Student: A phenylalanine sits on a strand of our target, the plasmid stabilization system protein ParE, at a site where strand and helices meet. Which nanobody side chains suit that surface?

The target sequence is: MQVIFTQGAIDDLSDLKQSLKPELWKTTKKELEDKLKFIEKNPLAQPVPLELQDINSDFRQGLTRYCRIIYEVVEDNIYIYLICNQARDLNAVFFRRMSQHKI

The starting nanobody is: QVQLQESGGGLVQAGGSLRLSCAASGRTSSSYSMGWFRQAPGKEREFVAAILSNGGRRYDADSVKGRFAISRDNAKNTVYLQMNSLKPEDTAVYYCAAAFGSIRMSDEDVLLYWGQGTQVTVSS

Modelled complex:
């Protein structure tokens, strides 16, 4: 099973890198990769985000200290759709992203 | 975290061959895509070839298609670049790169880890 980043998720990582001091980016990247490795091994163990339970139950979230990863398992692939700061309003961010989503 | 060490560079005459190796250590695994970039003096770094994570596909730049071949030994955590029919325009510093997941490495530098580079010089 492969972890695949959508362009939106890659843009999110670029935005995080530009907004963070170098040492915090290094730590954030490491924590994101550790969570993604856990997701790769246990893709269905993570919960559906509370904000999306009534709208779409196909998406799951992984959390780090400062970030939220939104992903979906489709066949043999794990698509990473969104990486955002945990403080962001997930409904607003998710709706905007899905209107622009491309694999 | 992720450490990449290139080897196998050197001086070779046009028409010759070289094989580059990149050994990965630290946090790397078969879940990482690995590949090669190169940078000639006064030019931008350009993508050469990559092999995607977890038995994924290969991608080659058009400028090296048919002449260079990327391969991977996951047991040794090592990627290879076999370079044949070398031309003077292949002269560059060659950099190994790695990124977690299955990504197109040619445009995605935010996810990339880099080696220190190995010089390849092709004389006419």

Tutor: Every structure and binding outcome we discuss is computed rather than measured. Residues are numbered sequentially along each chain, not by an antibody scheme. Swaps are always in the binder, and each design is built on and compared with the running best, initially the starting sequence.

Student: In CDR3, L111 lies against target F5 and L13, and its backbone hydrogen-bonds to target K29. What does L111Y do?

Tutor: The modelled interface deteriorates sharply, and no reliable pose emerges. Tyrosine is probably too bulky or polar for this hydrophobic patch.

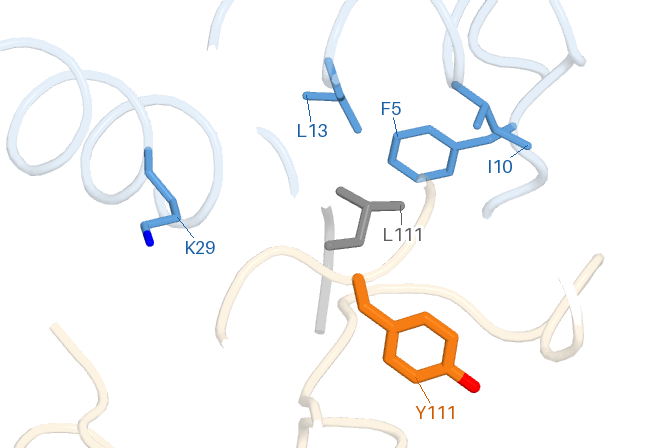
L111Y near target F5, I10, L13 and K29, with the old side chain gray, the new one orange and target residues blue. These views use one predicted model apiece and draw its polar contacts as dashes; the text follows the consensus of the predictions, so the two can differ.

Student: M105, also in CDR3, has no lasting contact with the target. What about M105T?

Tutor: It is predicted to weaken binding greatly, leaving the nanobody's placement uncertain. Contacts don't explain this, though methionine may support the loop's shape.

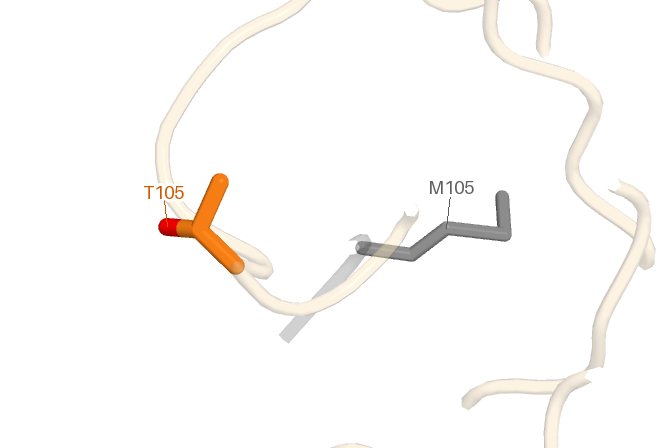
M105T overlaid on the earlier pose, with no target residue close enough to draw.

Student: S53 in CDR2 makes a backbone hydrogen bond to target Q2, and E108 in CDR3 rests on target I10. How do S53E and E108M fare together?

Tutor: The modelled interface deteriorates badly, with no trustworthy pose. Adding a charge in one loop or removing one from the other could be responsible.

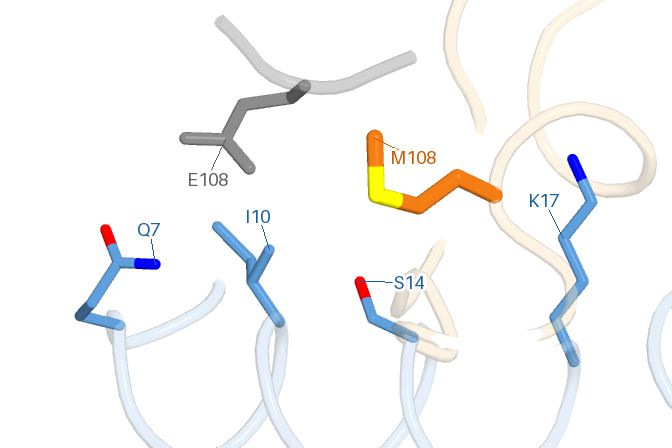
E108M overlaid on the earlier pose, near target Q7, I10, S14 and K17.

Student: F100 in CDR3 touches V3 on the target's strand and E33, L36 and K37 on its helix. What happens with F100V?

Tutor: Predicted binding weakens greatly, and the complex has no dependable arrangement. Valine is hydrophobic, but probably too short to bridge strand and helix.

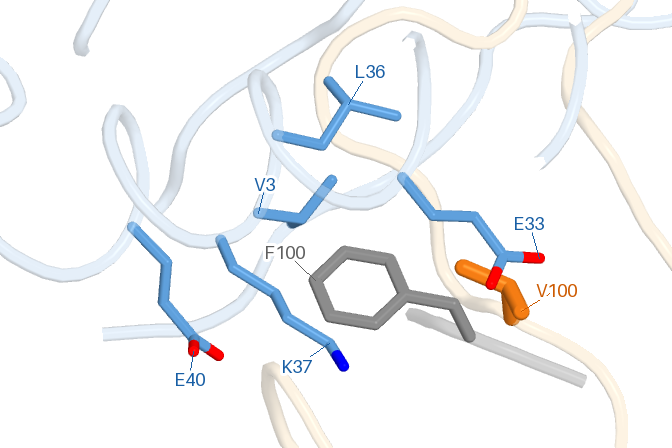
F100V overlaid on the earlier pose, among target V3, E33, L36, K37 and E40.

Student: And F100E, replacing the same ring with an acid?

Tutor: Again the modelled interface deteriorates severely, without a credible pose. Glutamate would bring negative charge near target E33 and E40, but the valine result suggests that losing the ring is costly in itself.

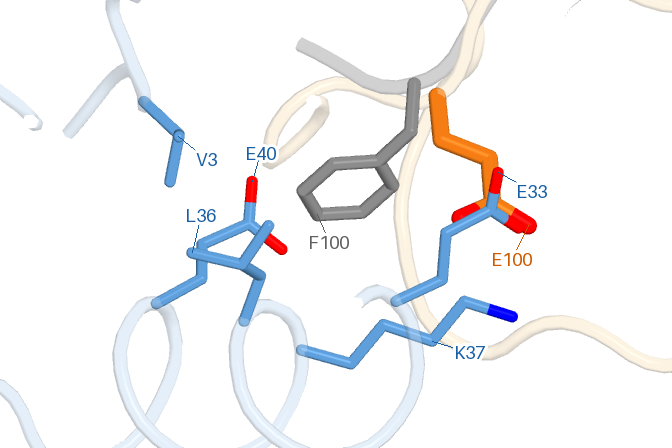
F100E overlaid on the earlier pose, among target V3, E33, L36, K37 and E40.

Student: In CDR1, S31 hydrogen-bonds to target E40. What does S31N give?

Tutor: This swap is predicted to weaken binding substantially, and no clear pose remains. Asparagine can also donate hydrogen bonds, so serine's small size or shorter reach may be what matters.

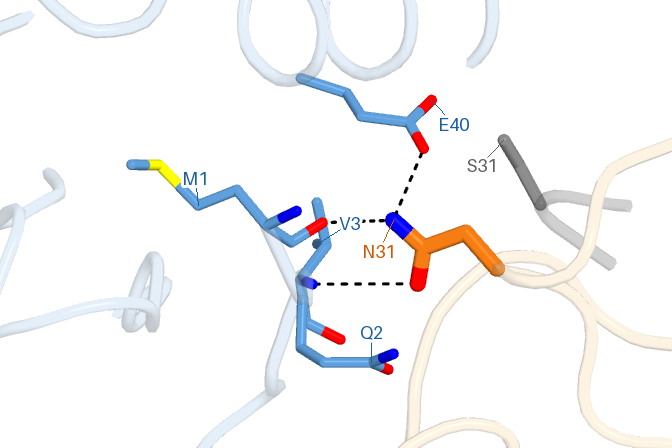
S31N beside target M1, Q2, V3 and E40.

Student: In CDR3, V110 contacts target L13, S14, K17 and W25, with a backbone hydrogen bond to K29, which binder L112 only grazes. What about V110L with L112N?

Tutor: The modelled interface improves, and this design becomes the running best. L110 rests on target L13, while N112 hydrogen-bonds to target E33. Binder S102 shifts its packing from target Q2 to I4, and binder D109 now leans on target K17. Replacing a little-used leucine with a polar partner for E33 plausibly helps, but neither swap is tested alone.

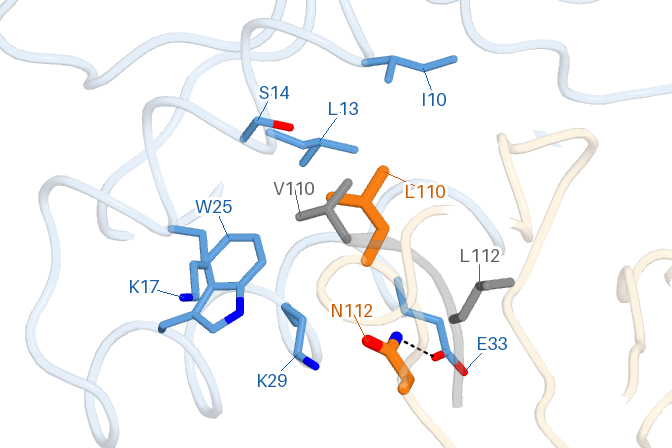
V110L and L112N with target I10, L13, S14, K17, W25, K29 and E33.

Student: With those swaps carried forward, L111 retains its backbone hydrogen bond to target K29. How does L111Y fare here?

Tutor: It is predicted to weaken binding greatly, with no reliable pose. Changing both neighbours apparently makes tyrosine no easier to accommodate.

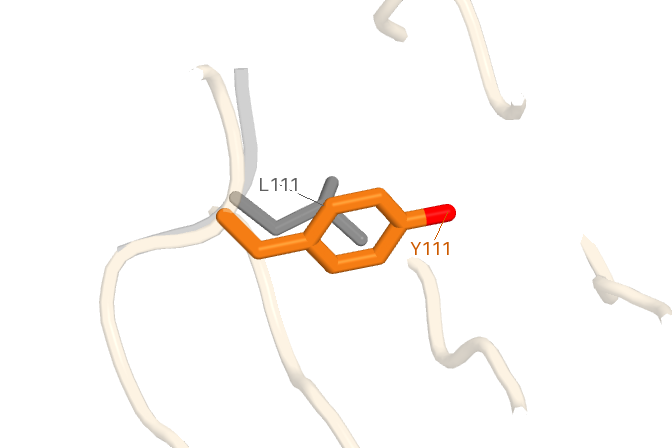
L111Y, with no target residue within drawing distance.

Student: L110 touches target L13, and L111 has that backbone bond. What if we combine L110M and L111V?

Tutor: The modelled interface deteriorates markedly. M110 lies against target K17 and W25 instead, and V111 keeps the bond. Binder S31, N54 and D107 gain contacts with target V3, I4 and K17 respectively, but binder S102 loses its backbone pairing with V3 and its packing on I4. That hold on the strand may matter more than the gains.

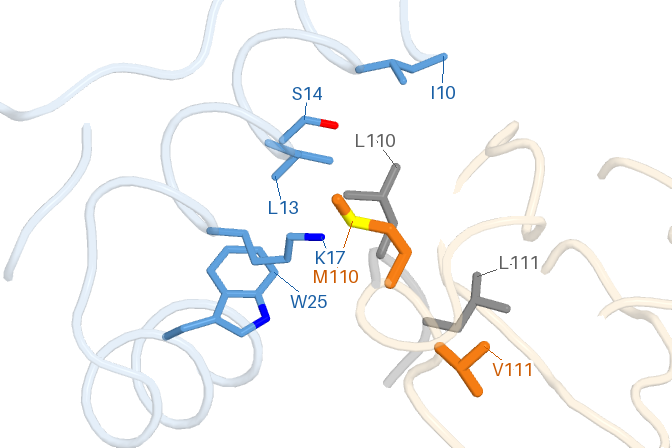
L110M and L111V with target I10, L13, S14, K17 and W25.

Student: A99 in CDR3 makes no consistent target contact. What comes of A99I?

Tutor: Binding is predicted to weaken sharply, and the pose becomes uncertain. No direct contact accounts for it; a larger, branched side chain might crowd the base of the loop.

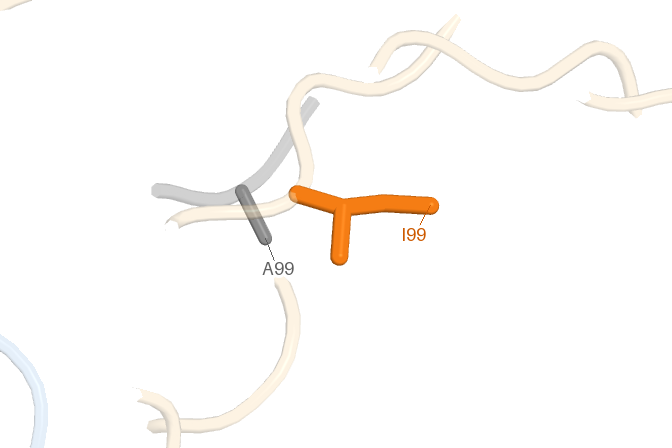
A99I overlaid on the earlier pose, with no target residue near enough to show.

Student: D109 in CDR3 lies against target K17 and forms a salt bridge with it. What does D109E do?

Tutor: The modelled interface deteriorates greatly, leaving no convincing placement. The charge is unchanged, so the extra length or an altered loop conformation is the likelier cause.

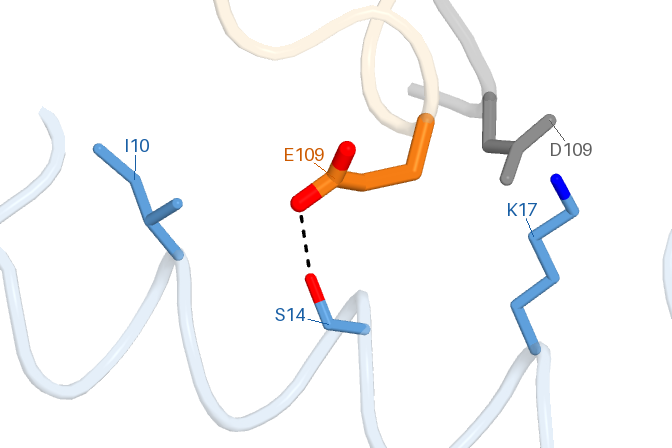
D109E near target I10, S14 and K17.

Student: Also in CDR3, G101 brushes target V3 and F5, while Y113 rests on target E33 and hydrogen-bonds to it. How about G101H with Y113S?

Tutor: Together they are predicted to weaken binding severely, with no dependable pose. Histidine may crowd the strand, and serine may fall short of E33, but their effects can't be separated.

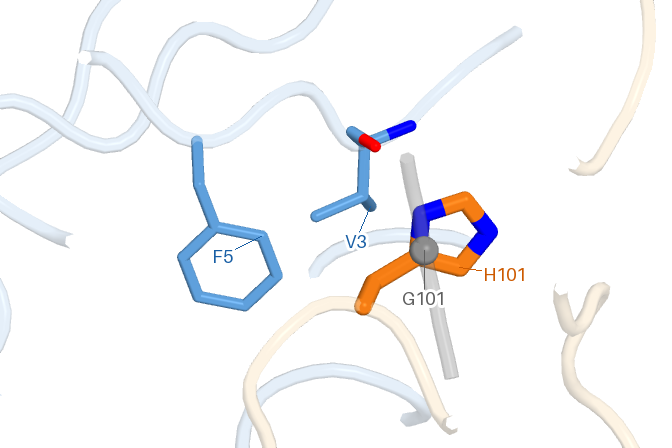
G101H overlaid on the earlier pose, beside target V3 and F5.

Student: R104 in CDR3 lies against target I10. What happens with R104N?

Tutor: The modelled interface deteriorates steeply, and the nanobody can't be placed with confidence. Arginine's long hydrocarbon stem may cover isoleucine in a way that short, polar asparagine cannot.

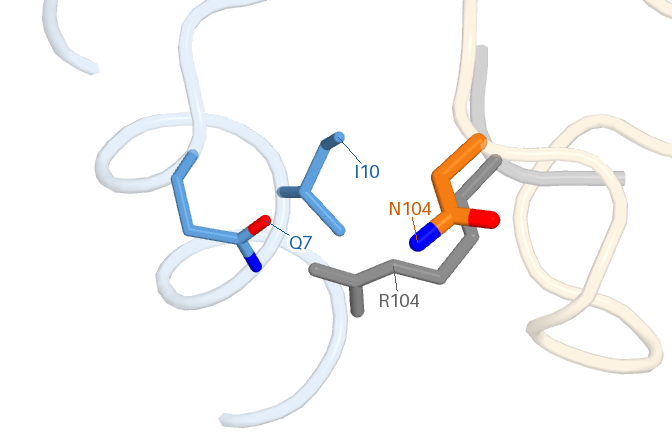
R104N near target Q7 and I10.

Student: N112 hydrogen-bonds to target E33. What does N112R make of that position?

Tutor: Predicted binding weakens greatly, without a trustworthy pose. Arginine could in principle pair with glutamate, but here it may be too long, or be repelled by target K29.

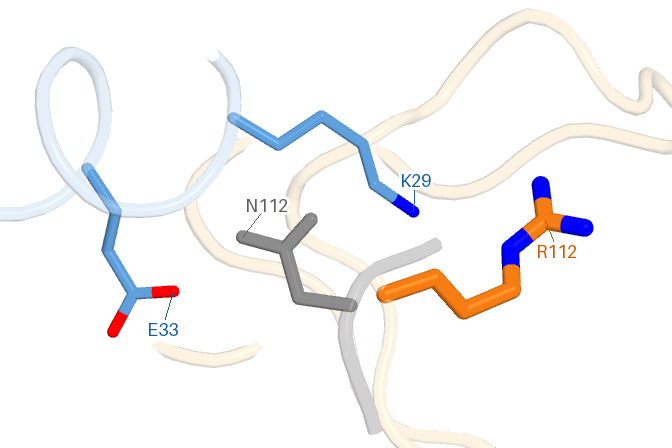
N112R overlaid on the earlier pose, near target K29 and E33.

Student: S29 in CDR1 has no stable contact with the target. What about S29F?

Tutor: It is predicted to strengthen binding, and joins V110L and L112N in the running best. F29 makes no lasting contact either. Elsewhere, binder Y32 gains a hydrogen bond to target K37, binder I103 reaches target I10, and binder D109 trades packing on target K17 for a backbone hydrogen bond. The effect seems indirect, perhaps through the shape of CDR1.

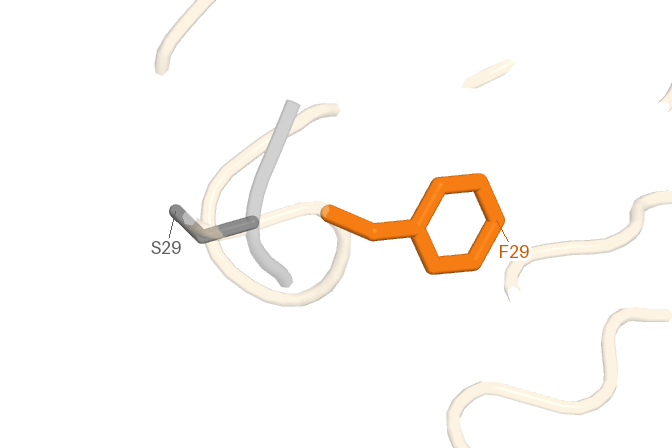
S29F, with no target residue close enough to draw.

Student: S102 in CDR3 now pairs backbone to backbone with target V3 and F5 and touches I4, while L111 rests on target F5 and L13. What do S102N and L111Y give?

Tutor: The modelled interface deteriorates heavily, and no clear pose emerges. L111Y could be enough to explain this, given its results alone, so we learn little about S102N.

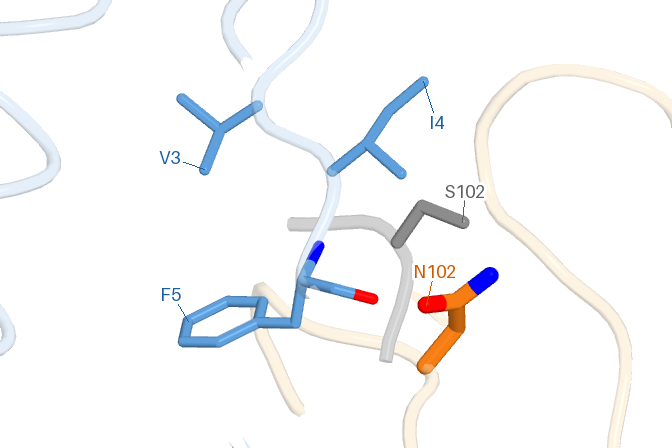
S102N overlaid on the earlier pose, beside target V3, I4 and F5.

Student: Suppose S102N, at that strand contact, comes with M105T, where methionine still has no steady target partner?

Tutor: That pair is predicted to weaken binding greatly. N102 touches target I4 and F5 and hydrogen-bonds to the backbone of F5, but the backbone-to-backbone pairing is gone. T105 stays out of steady contact. Binder E108, D109 and N112 lose hydrogen bonds to target S14, K17 and K29 respectively, though D109 regains its packing. Either swap might unsettle the loop.

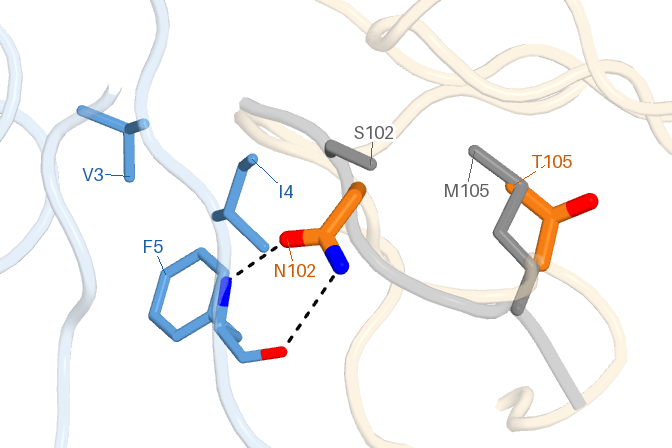
S102N and M105T with target V3, I4 and F5.

Student: And S102N with R104V, now that the arginine only skims target I10?

Tutor: Here the modelled interface deteriorates sharply. N102 makes the same substitute contacts, and V104 has no consistent partner. Binder L111 leaves target F5 and touches K29, while binder L52 and N54 gain contacts with target Q2 and M1. Those gains apparently don't make up for the lost strand pairing.

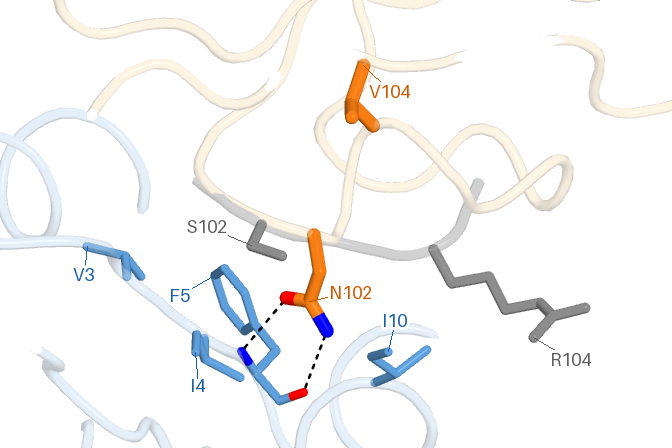
S102N and R104V with target V3, I4, F5 and I10.

Student: E108 sits against target S14 and hydrogen-bonds to it. What happens when E108D accompanies S102N?

Tutor: Binding is predicted to weaken substantially. N102 again contacts target I4 and F5 without backbone pairing, and the shorter D108 merely grazes target K17. Binder D109 loses its backbone bond to K17, while binder L111 gains contact with target K29. S102N is the common suspect, although it never appears alone.

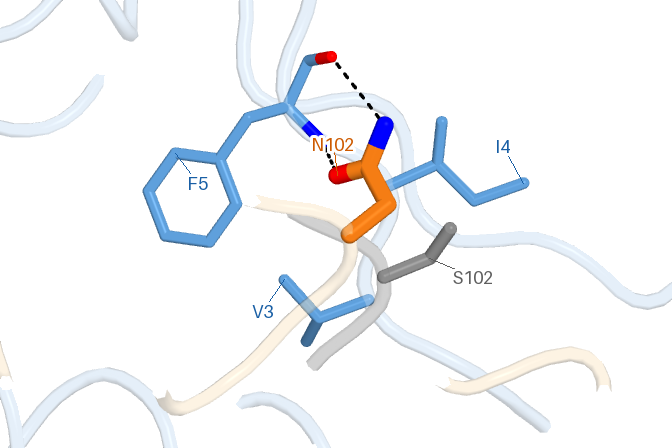
S102N beside target V3, I4 and F5.

Student: Which design is best overall?

Tutor: The one carrying S29F, V110L and L112N. Its modelled interface improves greatly on the start, and is predicted with moderate confidence.

Its sequence is: QVQLQESGGGLVQAGGSLRLSCAASGRTFSSYSMGWFRQAPGKEREFVAAILSNGGRRYDADSVKGRFAISRDNAKNTVYLQMNSLKPEDTAVYYCAAAFGSIRMSDEDLLNYWGQGTQVTVSS

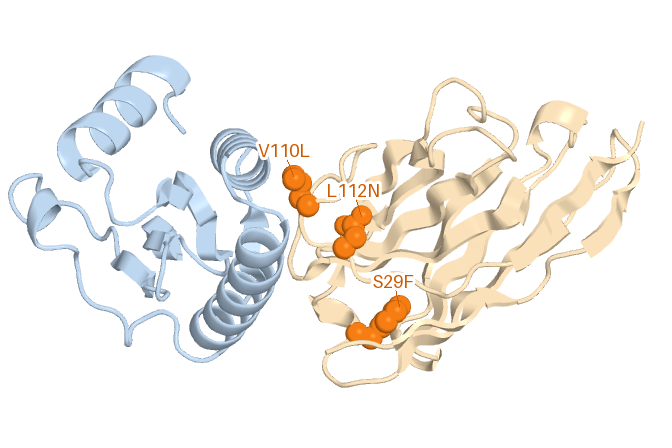
The whole final complex, with the target pale blue, the binder pale orange and side chains that differ from the start as orange spheres.

Student: So what does this target want from a binder?

Tutor: The predictions favor a CDR3 that runs along the target's strand, with small G101 and S102 and backbone pairing to target V3 and F5. Hydrophobic side chains flank that pairing: aromatic F100 spans target V3 and the helix around L36, I103 covers target F5 and I10, and L110 and L111 meet target L13.

Around this core they favor polar groups of suitable reach. Binder S31 bonds to target E40, binder Y32 and Y113 to target E33, and binder E108 to target S14. Aspartate suits position 109 and asparagine 112, both ending up with backbone bonds to target lysines. Phenylalanine at binder position 29 appears to help indirectly.

They disfavor valine or glutamate at 100, tyrosine at 111, the longer side chains tried at 31, 109 and 112, and probably asparagine at 102. Nor do they treat a residue without contacts as free to change, since the swaps at binder A99 and M105 are both predicted to weaken binding greatly.